The target was a CBM-cenC domain-containing protein from Hymenobacter.

Target sequence: MNKLALSLLLLPGLAACSAGPGEGQWVGDYVTRSDFESVVGWGGDAASLTKERAHSGMYAVKVDAGREYGQTYDVAVGQAAVHPLKGLELNAWALLMGPQSTGSVVLQIVDTSNSGFRVVHTEQLNLADQIKDYKEWKPVSQRFTLPPDLKPEYRLRIYLWRNTASEPVYLDDLSVKALE

Starting minibinder: QDLTEEEELELYASLPIEHQRSYAHAQVAEKQLEQAIQAAKAGRSETGMSAAEYKKLFKKQKKLNRKFYRDMEVAPKKGKAAMDAAAAEYKAEQ

The predicted pose of the binder on its target:
């Protein structure tokens, strides 16, 4: 009889879900994180940084019909993590202006060494799969399983991609954590 | 005159990152269609398309990719504007 009241008090999963990406509750080994106010590990496509809208600070990254790619994280796998990467967890805030904001966050591992340019692994977080409310910032999250035996000289690349979008996509407060 | 495999790899590694990303997506598109052919042959088509239908798309994607790669082979000598034009043409033809 009285266990119903205790059961309601013991549903910490609902309370624990109050934390979003980029908050002080994020723990573990970060591969990268960016509020797009910094350029460390992130570069290129400076014109993709905008003040039009931001989840935090002054800037977010934007893609639209005139801009296919956002600012890109690009480092050697061996520099991104001190242990072999088995998986990654990506968290971010995204703002979709409408149902045609069908952009993606791309996570790729590429080999640019003496064997030439080759995509070793690719993943996408399709933002429209997770966000159905437009014109407001929403959190997105996805875990990726990585192939075994990644070499330290491979490049880990992460960026916002327009893909099929015909309406603007904004991204802010991105973080990537190594998973064991 | 076609580049050797080594010359092609050196060329693509020297491209600006925006074009490397476009090259990566072209490579992924071709690979995914090849995988879809194999899945359809094994009775595992996710879209219901046959292996023959996927093979037709694969041939089209290969032709687009080869043109894009060829345009990128000559574009570095003509500068960044030519590389941007080659990438834009590829995207418009998809």
């Amino acid at each position: 009889m009285n266990k119903l009241a205790l059961s309601l008090l013991l549903l910490p999963g609902l309370a624990a879900c109050s934390a979003g990406p980029g908050e002080g509750q994020w723990v573990g080994d970060y591969v990268t994180r960016s509020d797009f106010e910094s350029v460390v590990g992130w570069g290129g496509d400076a014109a993709s940084l905008t003040k039009e809208r931001a989840h935090s600070g002054m800037y977010a990254v934007k893609v639209d019909a005139g801009r296919e790619y956002g600012q890109t994280y690009d480092v050697a796998v061996g520099q991104a993590a001190v242990h072999p990467l088995k998986g990654l967890e990506l968290n971010a805030w995204a703002l979709l202006m409408g149902p045609q904001s069908t952009g993606s966050v791309v996570l790729q591992i590429v080999d640019t060494s003496n064997s030439g340019f080759r995509v070793v692994h690719t993943e996408q977080l399709n933002l429209a799969d997770q966000i159905k409310d437009y014109k407001e910032w929403k959190p997105v999250s996805q875990r990726f399983t990585l192939p075994p035996d990644l070499k330290p000289e491979y490049r880990l690349r992460i960026y916002l991609w327009r893909n099929t979008a015909s309406e603007p996509v904004y991204l802010d407060d991105l973080s990537v954590k190594a998973l064991e | 005159q076609d580049l050797t495999e080594e010359e092609e790899l050196e060329l693509y590694a020297s491209l600006p990152i925006e074009h490397q990303r476009s090259y990566a997506h072209a490579q992924v598109a071709e690979k995914q269609l090849e995988q879809a052919i194999q899945a359809a042959k094994a009775g595992r088509s996710e879209t219901g398309m046959s292996a023959a239908e996927y093979k037709k798309l694969f041939k089209k994607q290969k032709k687009l990719n080869r043109k894009f790669y060829r345009d990128m082979e000559v574009a570095p000598k003509k500068g960044k504007a030519a590389m941007d034009a080659a990438a834009a043409e590829y995207k418009a033809e998809q």

All structures and effects here came from computational predictions of the interface, not from measurements.

The first mutant, I17Y, replaced a binder isoleucine in helix 2 that rested against target D74 and R157. Predicted binding was sharply reduced relative to the starting design, and the mutant could not be placed reliably on the target. The aromatic ring may have been too bulky for this site.

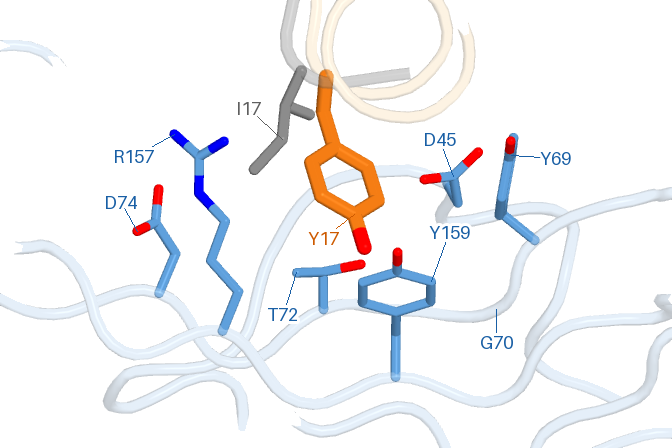
I17Y overlaid on the starting pose near target D74 and R157, with the old side chain gray, the new one orange and target residues blue. Dashes in these pictures mark polar contacts in a single prediction; the text follows the consensus of the predictions, so the two can differ.

R21E reversed a charge in helix 2. The arginine had formed a salt bridge with target D45, lain against Y69 and Y159, and hydrogen-bonded to T72 and the G70 backbone. The predicted loss was large, and no dependable pose emerged. A carboxylate was probably a poor match for acidic D45 and the neighboring rings.

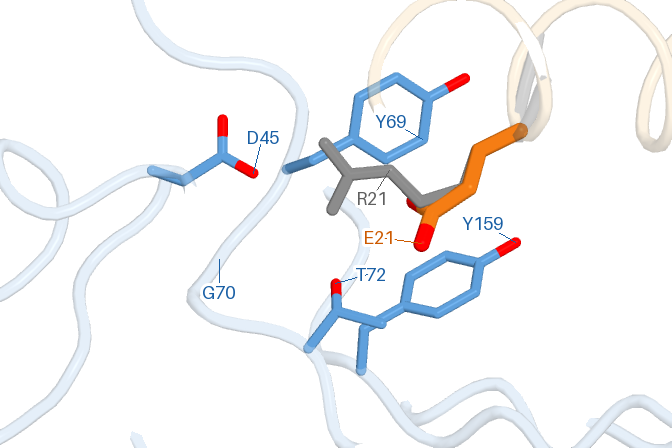
R21E on the starting pose, beside target D45, Y69 and Y159.

H25W/Q27V changed two helix 2 residues. Binder H25 had touched target Y69, V106 and W161 and hydrogen-bonded to Y159, while Q27 bonded to the target V119 backbone. The mutant underperformed badly in silico, with its placement uncertain. Tryptophan may have crowded the site, and valine could offer no side-chain hydrogen bond, but the effects were not separated.

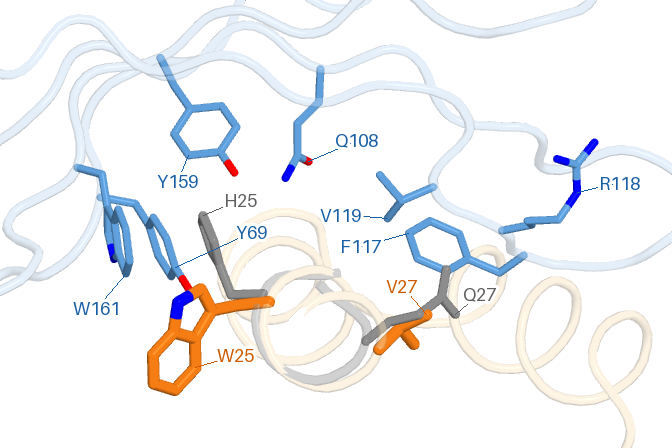
H25W/Q27V on the starting pose, with target Y69, V119, Y159 and W161.

I17K/R21I altered both the isoleucine beside target D74 and R157 and the arginine paired with target D45. It was a far poorer predicted binder and had no convincing pose. Repulsion between lysine and target R157 was one possible cause, and an awkward fit of the branched isoleucine at position 21 was another.

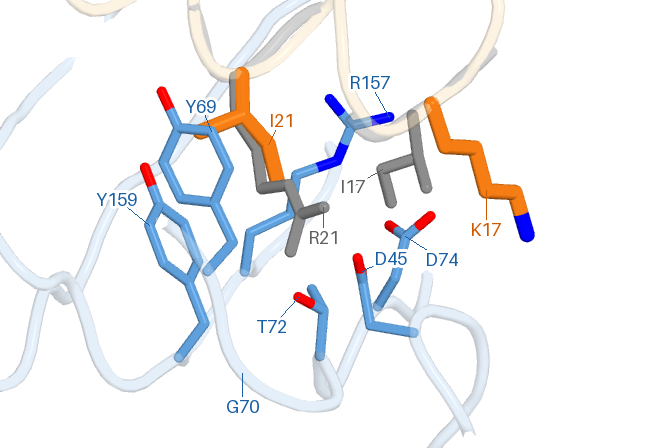
I17K/R21I on the starting pose, near target D45, D74, R157 and Y159.

In Y23L/V28Q, also in helix 2, the original tyrosine had leaned on target F117 and the valine on target V119 and T122. Predicted binding was reduced. No trustworthy arrangement was found, so the contacts gave no explanation, though either mutation could have weakened nonpolar packing.

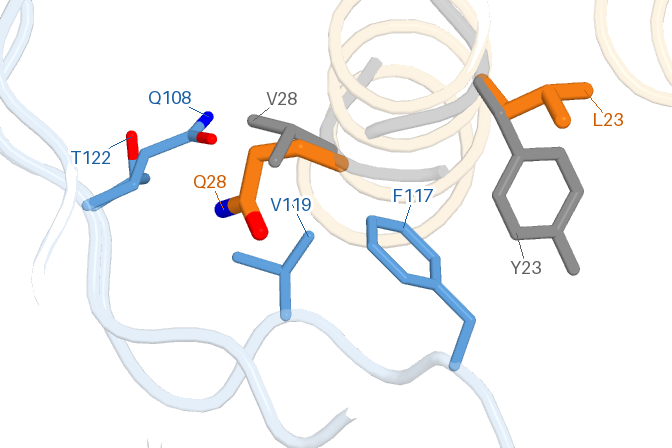
Y23L/V28Q on the starting pose, facing target F117, V119 and T122.

Y12F/E18H removed the hydroxyl from a helix 1 tyrosine touching target F117 and replaced a helix 2 glutamate close to the like-charged target D45. A large predicted loss followed, leaving the starting design as the running best. The binding geometry was unresolved. Since easing repulsion should help, the missing hydroxyl was a plausible cause, though histidine could also have been responsible.

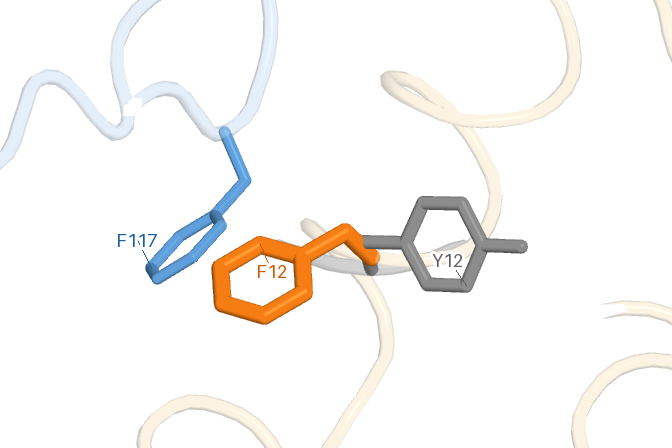
Y12F on the starting pose, next to target F117.

R21L put leucine in place of the arginine that reached target D45, Y69, G70, T72 and Y159. Predicted binding improved, and this mutant became the running best. Leucine packed against target Y69, T72 and Y159 without the salt bridge or hydrogen bonds, while binder L9 lost contact with target G116. A compact hydrophobic side chain apparently suited this tyrosine-lined patch better than a charged one, which is costly to shield from water.

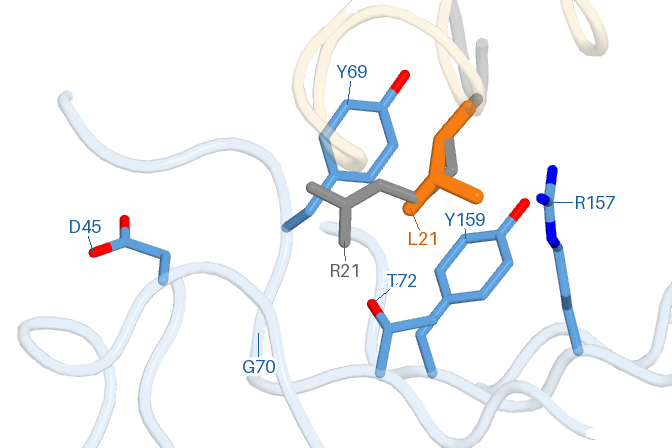
R21L among target D45, Y69, T72 and Y159.

A13L/Y23M, built on R21L, changed a helix 1 alanine with no persistent target contact and the tyrosine on target F117. It outperformed the running best in silico, and both mutations were kept. L13 reached target T112, and M23 stayed against F117. Binder L9 also picked up target N114, and binder Q27 met target R118. The longer reach of leucine may have helped, though methionine could have contributed too.

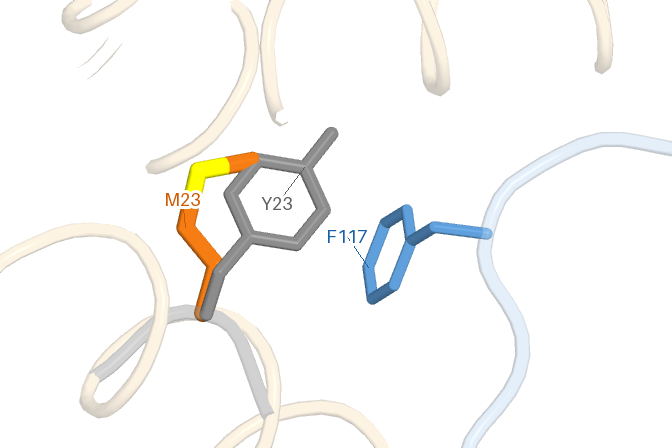
Y23M beside target F117, with the earlier binder overlaid on the new pose.

L21Y/S22Q replaced the leucine lying on target Y69 and Y159 and the adjacent serine, which hydrogen-bonded to Y69 through both backbone and side chain. The pair gave a poorer predicted binder and was dropped. Y21 kept the packing and added a hydrogen bond to target T72, but Q22 only grazed Y69. Helix 1 traded target N114 for S115. Losing the serine's bonds seemed the likelier cause, although tyrosine's bulk was not ruled out.

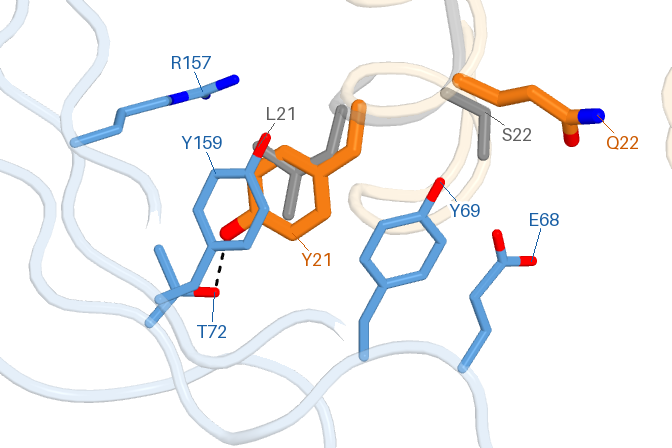
L21Y/S22Q with target Y69, T72 and Y159.

K31Q removed the charge from a helix 2 residue that hydrogen-bonded to the target V119 backbone. Predicted binding was essentially unchanged, and lysine stayed. Glutamine made the same bond, suggesting that a neutral donor served about as well.

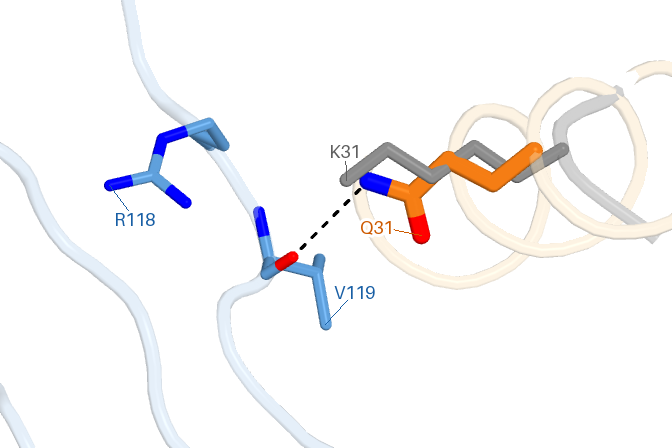
K31Q near target R118 and V119.

L9A/L21H shortened a helix 1 leucine spread across target loop residues T112, S113, N114, G116 and F117, and exchanged the leucine on target Y69 and Y159. The mutant performed on a par with the running best in silico and was not retained. A9 held only G116 and F117, while H21 kept both tyrosines and hydrogen-bonded to target T72. Either both mutations were tolerated or their effects cancelled.

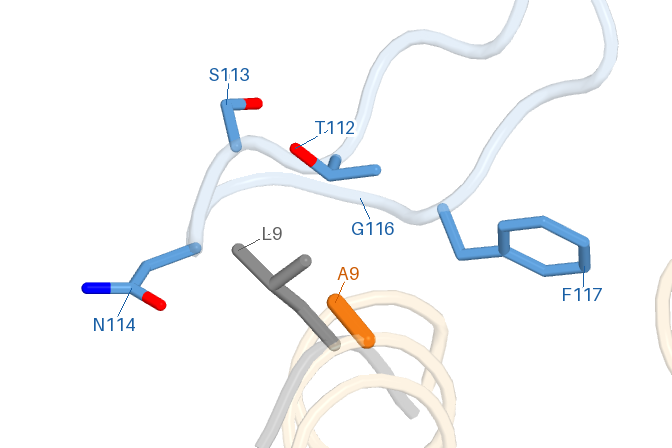
L9A against target T112, S113, N114, G116 and F117.

H25F/K91H changed the histidine bonded to target Y159 and a helix 4 lysine salt-bridged to target E68. There was no clear predicted gain or loss, so the running best stood. F25 nestled among target Y69, V106, Y159 and W161, H91 still touched E68, and helix 1 again swapped target N114 for S115. Packing may have made up for the missing hydrogen bond and salt bridge.

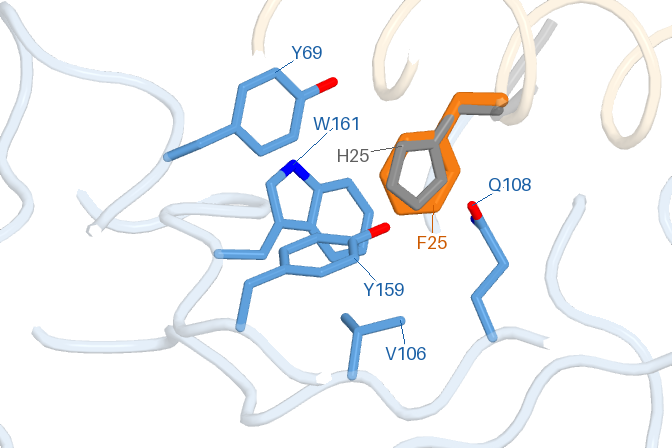
H25F among target Y69, V106, Y159 and W161.

P76S/K91Y replaced a helix 3 proline that had no lasting target contact, along with the lysine paired with target E68. This was a better predicted binder and became the running best. S76 stayed out of steady contact, whereas Y91 lay against target E68 and hydrogen-bonded to Y69. Binder K80 gained a salt bridge to target D45, binder E6 formed a backbone hydrogen bond with target S115, and L9 exchanged target N114 for S115. Tyrosine offered the more direct explanation, but removing proline may also have let the helices settle differently.

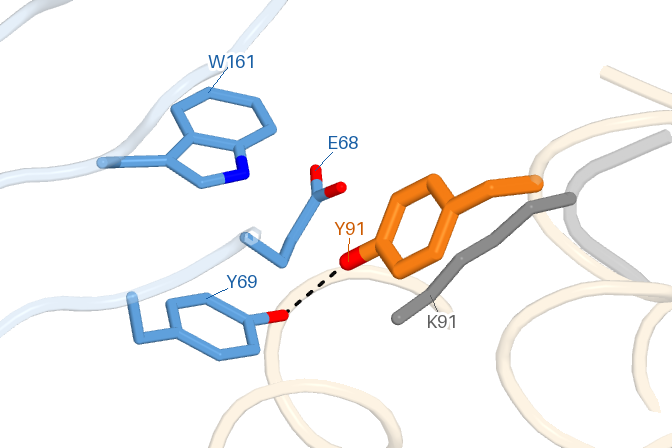
K91Y with target E68, Y69 and W161.

E5T altered a helix 1 glutamate that only brushed target S115 and G116. Predicted binding stayed about level, and the mutation was not carried forward. Threonine made equally faint contact, consistent with a position at the edge of the interface.

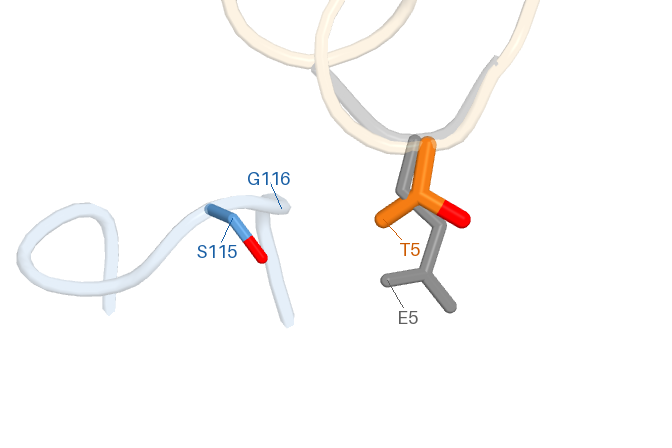
E5T beside target S115 and G116.

Q20D/H25M replaced a helix 2 glutamine hydrogen-bonded to target R157 and the histidine seated among target Y69, V106, Y159 and W161. Predicted binding fell steeply, and the mutant was set aside. It had no reliable pose. Aspartate may have been too short to reproduce glutamine's bond despite its complementary charge, or methionine may have been a poor substitute for a flat ring.

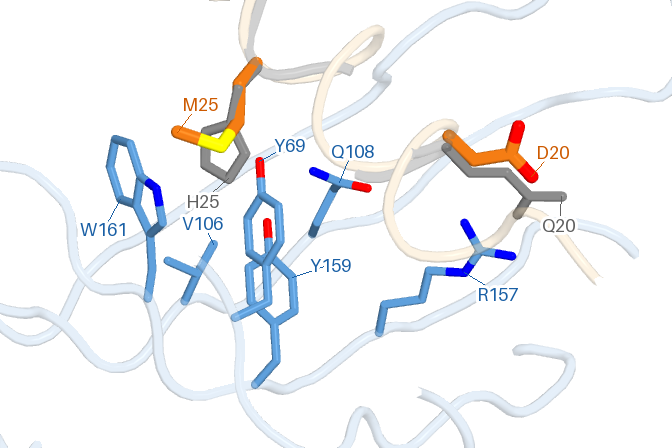
Q20D/H25M on the preceding pose, near target Y69, R157, Y159 and W161.

The best design overall carried A13L/R21L/Y23M/P76S/K91Y. It far outperformed the starting design in silico, and its interface was predicted with confidence.

Final sequence: QDLTEEEELELYLSLPIEHQLSMAHAQVAEKQLEQAIQAAKAGRSETGMSAAEYKKLFKKQKKLNRKFYRDMEVASKKGKAAMDAAAAEYYAEQ

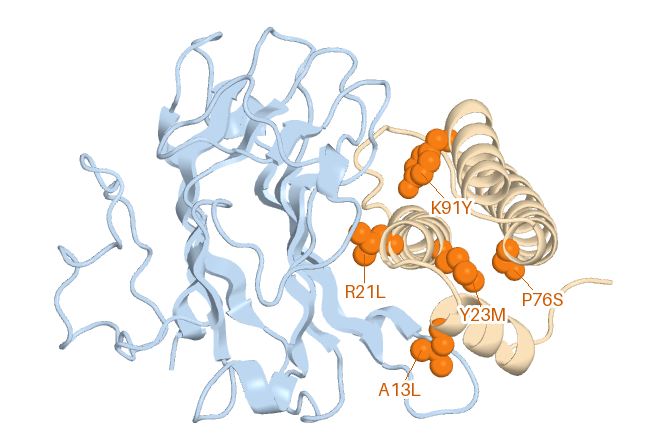
The final complex, with the target pale blue, the binder pale orange and side chains that differ from the start as orange spheres.

The predictions favored a binder whose helix 2 covered target Y69, Y159 and W161 and the nearby R157. At binder position 21, leucine was preferred to arginine, and histidine appeared tolerable. Position 25 seemed to suit a modest ring, either histidine or phenylalanine. Around these, the best design kept an aliphatic I17, a small hydrogen-bonding S22 at target Y69, Q20 bonded to target R157, and a nonpolar V28 on target V119 and T122. Donors at positions 27 and 31 reached the target backbone, with no charge needed at 31.

On the flanks, the favored design laid hydrophobic side chains at binder positions 9, 12, 13 and 23 against the target loop from T112 to F117, with Y12 also hydrogen-bonding to target R157. Helix 4 supplied Y91 at target E68 and Y69, and K80 at target D45.

The predictions argued most clearly against a bulky aromatic at binder position 17 and an acid at 21. They also cautioned against lysine at 17, isoleucine at 21, tryptophan or methionine at 25, glutamine at 28, and disturbing the hydrogen-bonding groups at 12, 20, 22 and 27, although that evidence came only from paired mutations.